How does an antibody grip a surface where acidic side chains, polar loops and hydrophobic helix residues lie side by side? This site on a DRTGG domain-containing protein from Bacillota poses that problem, since every polar group that is buried gives up water and needs something in return.

Target sequence: MKIEEIAGILNAEILTDFSNEDTDIVYGFASDLMSDVLAYANNESLLVTGLNNMQVIRTAEMMDMSTVLFVRGKRPGKDLLDLASENSVTVLATNYTMFKTCGLLVLNGMKGIESNE

Starting antibody Fv: VH: EVQLLESGGGLVQPGGSLRLSCAASGFTFSIFEMSWVRQAPGKGLEWVSSIDDEGGNTYYADSVKGRFTISRDNSKNTLYLQMNSLRAEDTAVYYCARQPGPIPFSEEDGEVWGQGTTVTVSS VL: QAVLTQPASLSASPGASASLTCTLRSGKSIGAHQVYWYQQKPGSPPQYLLRYLTDSYKQQGSGVPSRFSGSKDASANAGILLISGLQSEDEADYYCMINQYNIEVFGGGTKLTVL

Here is the predicted structure of the unmutated complex.
């Protein structure tokens, strides 16, 4: 899925600069626990989270994840968005809950991370 | 059949209040997000307010924020708009709308509009 | 915030096609928005026609003829409603709308005349 498709499906706002032509996101990983993101996510995944703090961007940077989606109306502040932009991390926000967000993404072709590989 | 029926419109003086109701039937009301949209005489459509399926999140146009309150009672299949501190510019036909479901593949889950109820704010 | 601009009027002949535009002027991309379309005849409530995000994410309204279709013109930053095979009954006002972070924004409407 392209970033603009994700935004349109989730009625989300894109809060940073992005390139729709250069990014095709196939996988999603949803967690409020950044230690799980570090252990199990990969750089091809959309990070979906209800946390609203700088750790999310630092975790995405460490994992080389290009895109972060905040749920439940957790609109990040300017300092977070500045850090994301400095590190070329695209940030979106939706008012949908995590479960509804993940459900809509899966129904529209986004995949979970395959285990054991 | 899917139906939305607005009521509670009328003539009111500036500063007055009205409560609009929208009775829903023919679908599972509790799983749909809802909107109020108004149309002033001879003018276009203007979004007023929206509410999520459980009533936990509400949204308002700047022109009505602080004066209007959207709510719903899922046990009665009814949407409400409490309008306080009414002004002449609030004069319009007020429509209730069921937002479309999140999955676009079913025409049955498309957007539905009511017939409207008229609010006139005049001295 | 967002402003959707529609031409005030458009005329086309019976049997021809009409292309109604809905231009987003906020500096945001139309590509990130589902574009909703409504028809309103005099004295009647608006009726939902369709919504369009992409060719793989779109919805026709119940009972809306397939000669009504949605698309986008990325270079113009605009949503498009195409009405083919125009009939006299298609004479109406047409509104577009986008949902921007749960804020609905309507265009000013286009009066379509079928001559």
């Amino acid at each position: 899925m392209k970033i603009e498709e994700i935004a349109g499906i989730l009625n989300a706002e894109i809060l940073t600069d992005f390139s729709n032509e250069d990014t095709d996101i196939v996988y999603g990983f949803a967690s409020d626990l950044m230690s799980d993101v570090l252990a199990y996510a990969n750089n091809e995944s959309l990070l979906v989270t209800g946390l609203n703090n700088m750790q999310v961007i630092r975790t995405a940077e460490m994992m080389d994840m290009s895109t972060v989606l905040f749920v439940r109306g957790k609109r990040p502040g300017k300092d977070l968005l500045d850090l994301a932009s400095e590190n070329s991390v695209t940030v979106l926000a939706t008012n949908y809950t995590m479960f509804k967000t993940c459900g809509l993404l899966v129904l529209n072709g986004m995949k979970g991370i395959e285990s054991n590989e | 059949e899917v139906q939305l029926l607005e009521s509670g419109g009328g003539l009111v003086q500036p500063g007055g209040s009205l409560r609009l109701s929208c009775a829903a039937s023919g679908f599972t009301f509790s799983i749909f997000e809802m909107s109020w949209v108004r149309q002033a005489p001879g003018k276009g459509l203007e979004w007023v307010s929206s509410i999520d399926d459980e009533g936990g999140n509400t949204y308002y146009a700047d022109s009505v924020k602080g004066r209007f309150t959207i709510s719903r009672d899922n046990s009665k299949n009814t949407l409400y708009l409490q309008m306080n501190s009414l002004r002449a510019e609030d004069t319009a036909v007020y429509y209730c709308a069921r937002q479309p479901g999140p999955i676009p593949f079913s025409e049955e889950d498309g957007e539905v509009w009511g017939q409207g109820t008229t609010v006139t704010v005049s001295s | 915030q967002a402003v959707l601009t529609q031409p005030a009027s458009l005329s086309a002949s019976p049997g021809a096609s009409a292309s109604l535009t809905c231009t987003l002027r906020s500096g945001k991309s139309i590509g990130a928005h589902q574009v909703y379309w409504y028809q309103q005849k005099p004295g009647s409530p608006p009726q939902y026609l369709l919504r369009y995000l992409t060719d793989s994410y779109k919805q026709q309204g119940s009972g809306v003829p397939s000669r009504f279709s949605g698309s986008k013109d990325a270079s113009a930053n605009a949503g498009i409603l195409l009405i083919s095979g125009l009939q006299s009954e298609d004479e109406a006002d047409y509104y577009c709308m986008i949902n921007q972070y749960n804020i609905e924004v309507f265009g000013g409407g286009t009066k379509l005349t079928v001559l």

Every structure and binding outcome here is a computational prediction, not a measurement. Numbering is sequential along each chain. Binder residues are marked VH or VL, and unmarked residues belong to the target. The starting design is the first lead.

## Variant 1

Problem: What do VL K28->E, VL S29->I and VL G31->Y do together in CDR-L1?

Solution: Predicted binding is far weaker, so the starting design stays. VL S29 hydrogen-bonds to target E4, which isoleucine cannot do, and VL E28 may bring negative charge near target E13. With no reliable pose for the variant, these remain guesses.

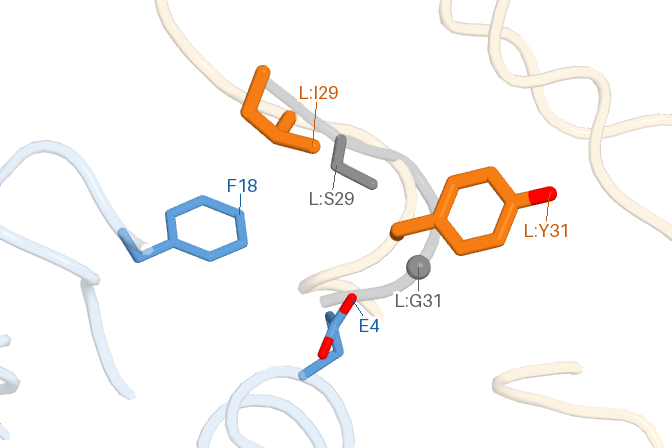
VL S29->I and VL G31->Y near target E4 and F18, with old side chains gray, new ones orange and target residues blue. Each close-up shows one of several predicted models, with close polar atoms joined by dashes; only those that persist from model to model count as bonds in the text.

## Variant 2

Problem: How does VL N99->Y in CDR-L3 fare?

Solution: It ranks far lower and is dropped. The asparagine rests against target N11, whereas the tyrosine variant cannot be placed with confidence. The ring is probably too large for this spot.

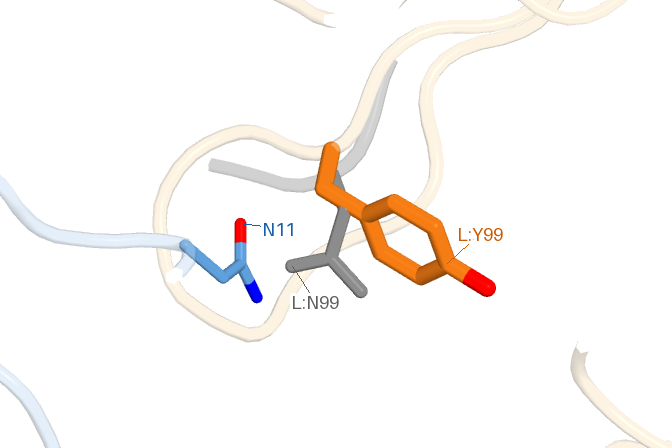
VL N99->Y beside target N11.

## Variant 3

Problem: What follows from VH P102->M in CDR-H3, VL S29->R in CDR-L1 and VL N99->T in CDR-L3?

Solution: Predicted binding is stronger, and this becomes the current lead. VH M102 keeps proline's contact with target L104 and also reaches Y96. VL R29 trades a hydrogen bond to target E4 for salt bridges with E4 and E21, plus packing against F18. VL T99 hydrogen-bonds to target N11, where asparagine only packs. Pairing a positive charge with the acidic patch plausibly helps, but no replacement can be credited alone.

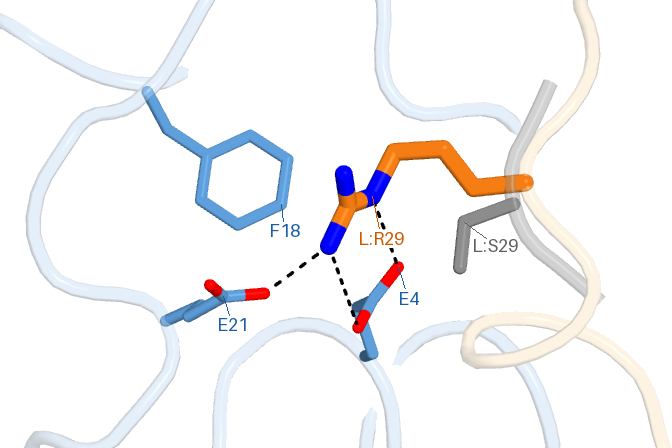
VL S29->R with target E4, F18 and E21.

## Variant 4

Problem: How do VH M102->W and VH F105->Y in CDR-H3, with VL Y101->R in CDR-L3, compare with the current lead?

Solution: Predicted binding is essentially unchanged, and none is kept. VH W102 contacts target K100 and L107 instead of Y96 and L104, while VH Y105 finds no lasting partner. VL R101 gives up tyrosine's packing along target A93 to N95 and forms a salt bridge with E13, but lies near the like-charged R75. Gains and losses may cancel.

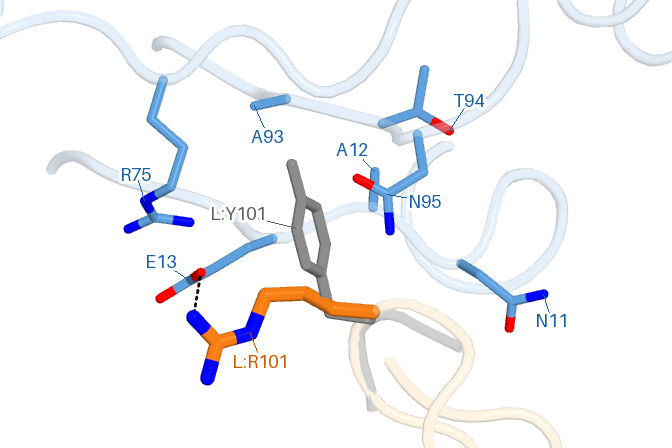
VL Y101->R among target E13, R75 and A93 to N95.

## Variant 5

Problem: What does VL Y101->W do on its own?

Solution: It ranks about level, so tyrosine stays. Tryptophan preserves the packing along target A93 to N95 and the hydrogen bond to N95, and reaches E13, G73 and R75. However, contact with A12 goes, as does a salt bridge from VH D53 to target K100. A wider footprint need not be a better one.

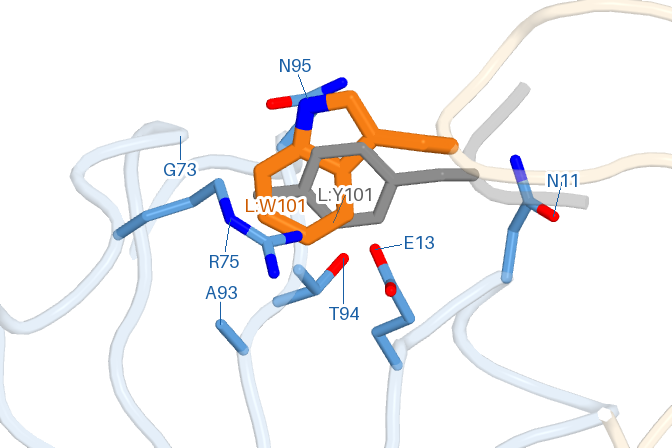
VL Y101->W with target E13, G73, R75 and A93 to N95.

## Variant 6

Problem: What happens with VL L53->R and VL Y57->F in CDR-L2, plus VL T99->Y?

Solution: Predicted affinity is much lower, and the current lead stands. No trustworthy pose emerges. In the lead, VL L53 covers target helix residues E5, G8 and I9, VL Y57 hydrogen-bonds to the N108 backbone, and VL T99 bonds to N11. Variant 2 makes VL Y99 a suspect, though the added charge and missing hydroxyl in CDR-L2 may also matter.

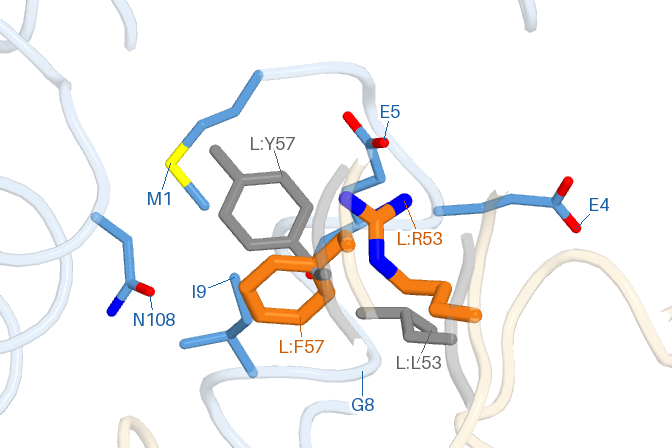
VL Y57->F and VL L53->R laid onto the lead's pose near target E5, G8, I9 and N108.

## Variant 7

Problem: Does VH G55->L in CDR-H2 change the ranking?

Solution: The variant ranks higher and becomes the current lead. Glycine has no consistent contact, but leucine lies against target T97, and neighbouring VH E54 gains hydrogen bonds to that residue's side chain and backbone. Leucine may settle the loop there, outweighing contacts lost elsewhere with target L107, F18 and E5.

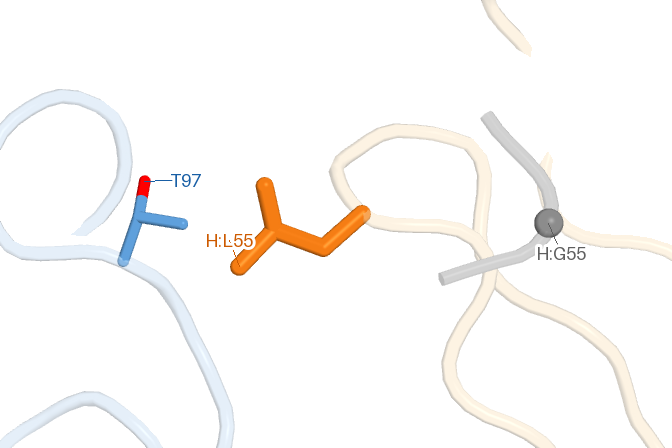
VH G55->L at target T97, with the old binder laid onto the new pose.

## Variant 8

Problem: What is the effect of VL G31->Y alone in CDR-L1?

Solution: Predicted affinity is about the same, and glycine is retained. Tyrosine packs against target E4, which glycine only grazes, to no evident benefit. This tolerance casts suspicion on the other replacements in variant 1, although the background differs.

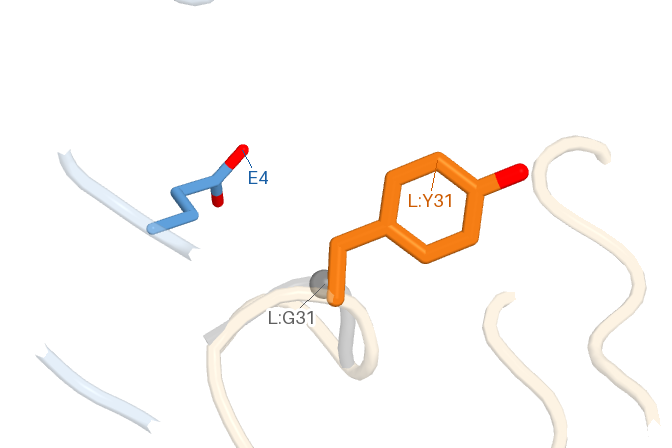
VL G31->Y beside target E4.

## Variant 9

Problem: How does CDR-L3 respond to VL T99->G, VL Y101->N and VL N102->Y?

Solution: The ranking hardly moves, and the current lead stays. VL G99 loses the hydrogen bond to target N11. VL N101 packs less widely than tyrosine but bonds to the backbones of target N11 and N95. VL Y102 gives up hydrogen bonds and lies against target N95 and Y96. The new contacts may compensate for the old.

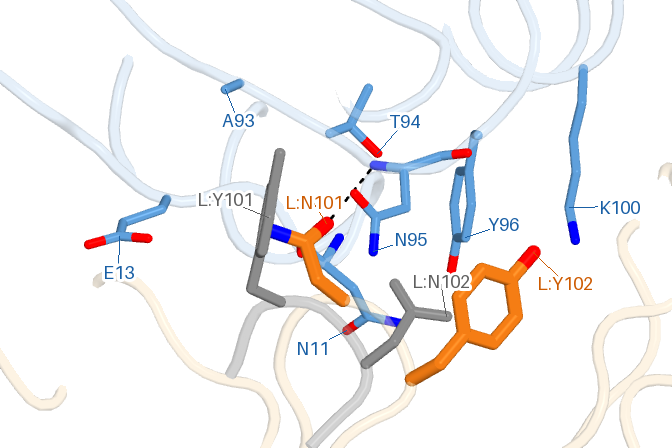
VL Y101->N and VL N102->Y around target N11, E13, N95 and Y96.

## Variant 10

Problem: Where does VL Y101->M in CDR-L3 rank?

Solution: Predicted binding is improved, making this the current lead. Methionine packs against target A12, E13, A93 and T94, while its backbone hydrogen-bonds to N11 and N95. Adjacent VL Q100 adds a backbone bond to target N11 and contact with E13. A flexible hydrophobic side chain seems to let the backbone engage while preserving packing that the asparagine of variant 9 lacks.

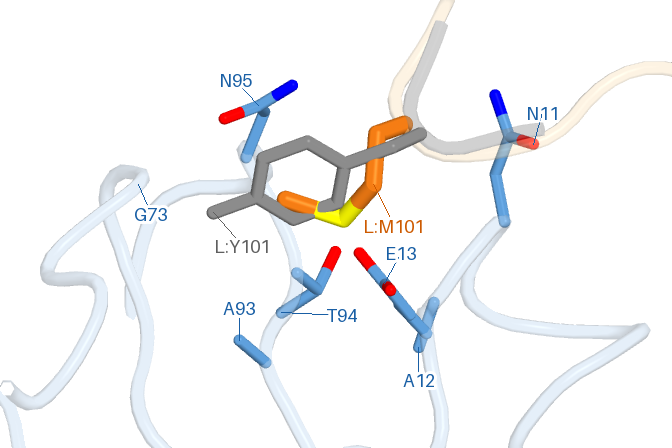
VL Y101->M with target N11 to E13 and A93 to N95.

## Variant 11

Problem: What results from VH Y59->F in CDR-H2, VL Q34->S in CDR-L1 and VL Y57->L in CDR-L2?

Solution: Predicted binding is reduced, so all are discarded. VH F59 still touches target N95, but the shorter VL S34 loses glutamine's hydrogen bond to the G8 backbone. VL L57 contacts target E5 and I9 rather than I9 and N108, and VL L53 slips off I9. A looser fit on this helix is a likely cause, though the replacements are not separated.

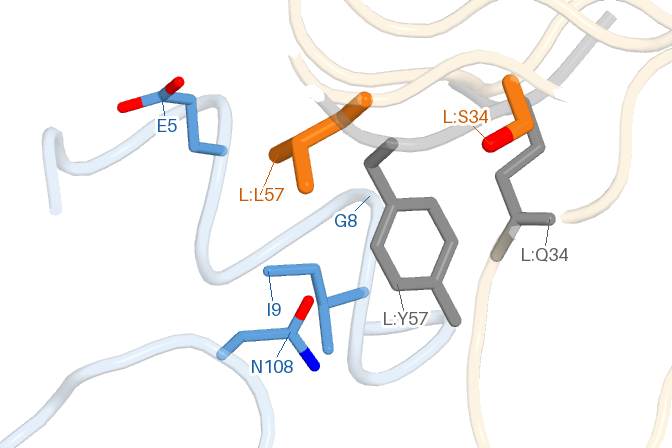
VL Y57->L and VL Q34->S near target E5, G8, I9 and N108.

## Variant 12

Problem: How does VL A32->D in CDR-L1 compare?

Solution: It ranks lower, and alanine stays. The backbone hydrogen bond with target G8 survives, but a carboxylate now sits near E4 where a methyl group packs in the lead. Repulsion between the acids probably explains the drop.

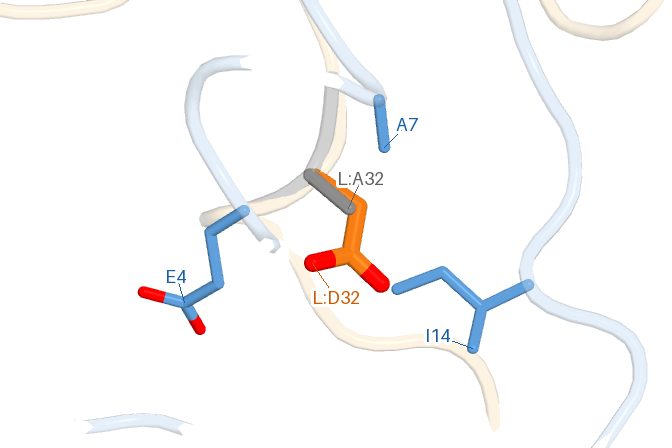
VL A32->D with target E4, A7 and I14.

## Variant 13

Problem: What do VH L55->Y, VL G31->N and the reversion VL T99->N do together?

Solution: Predicted binding is roughly unchanged, leaving the current lead in place. VH Y55 meets target T97 as leucine does, suggesting that either can supply the packing, and VL N31 settles against E4. VL N99 touches target N11 without threonine's hydrogen bond, and VL Q100 and VL M101 also lose bonding to N11. The contacts do not explain why this costs so little.

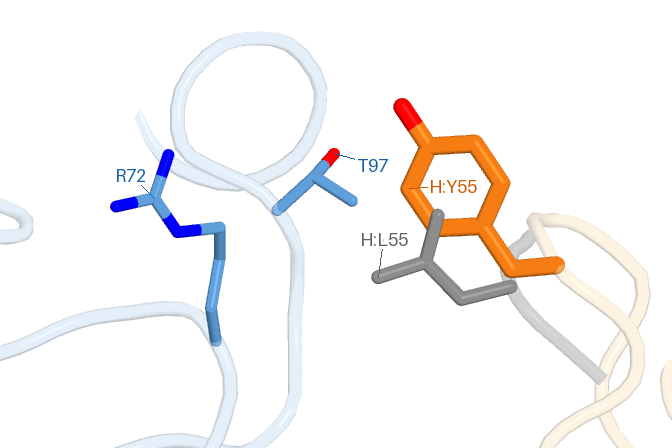
VH L55->Y near target R72 and T97.

## Variant 14

Problem: What comes of VL Q34->H, VL L53->F and VL M101->S, one in each light-chain CDR?

Solution: Predicted binding is far weaker, and the variant is set aside. Its pose is too uncertain to interpret. The rings may disturb the hydrogen bond and packing around target G8, while serine is probably too small to cover methionine's patch. Any of them could be responsible.

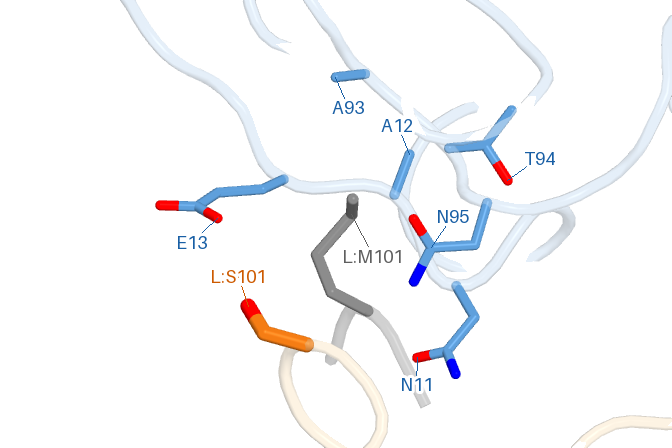
VL M101->S with target N11 to E13 and A93 to N95.

## What the predictions favor

Variant 10 is the best overall and ranks far above the start. It carries VH G55->L, VH P102->M, VL S29->R, VL N99->T and VL Y101->M.

Final sequence: VH: EVQLLESGGGLVQPGGSLRLSCAASGFTFSIFEMSWVRQAPGKGLEWVSSIDDELGNTYYADSVKGRFTISRDNSKNTLYLQMNSLRAEDTAVYYCARQPGMIPFSEEDGEVWGQGTTVTVSS VL: QAVLTQPASLSASPGASASLTCTLRSGKRIGAHQVYWYQQKPGSPPQYLLRYLTDSYKQQGSGVPSRFSGSKDASANAGILLISGLQSEDEADYYCMITQMNIEVFGGGTKLTVL

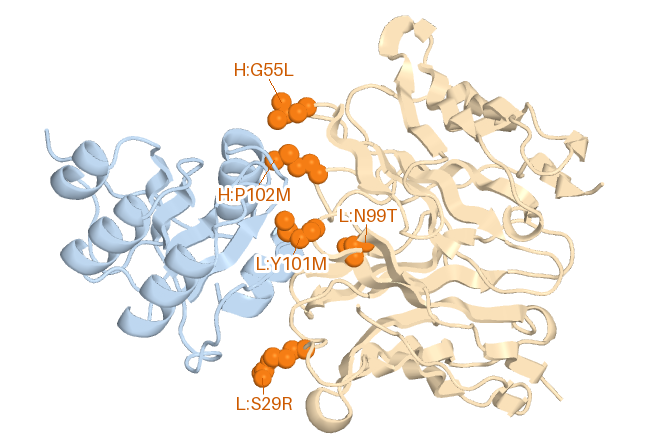
The final complex, with the target pale blue, the binder pale orange and side chains that differ from the start as orange spheres.

The clearest predicted preferences, each from a single replacement, are flexible, hydrophobic VL M101, whose backbone bonds to target N11 and N95, and a packing side chain such as VH L55 against target T97. Nearby, VH E54 hydrogen-bonds to target T97, acidic VH D53 pairs with K100, and hydrophobic VH M102 covers L104.

Along the target's first helix, the favored designs offer positive VL R29 to E4 and E21, small neutral VL A32 to E4, a hydrogen bond from VL Q34 to the G8 backbone, and packing from VL L53 and VL Y57 around I9. Apart from VL A32, that evidence comes from grouped replacements. Beside target N11, a compact residue such as VL T99 fits.

The predictions disfavor tyrosine at VL 99, negative charge at VL 32, and the tested combinations that alter VL Q34, VL L53 or VL Y57. Extra aromatic bulk at VL 31 or VL 101 brings no predicted gain.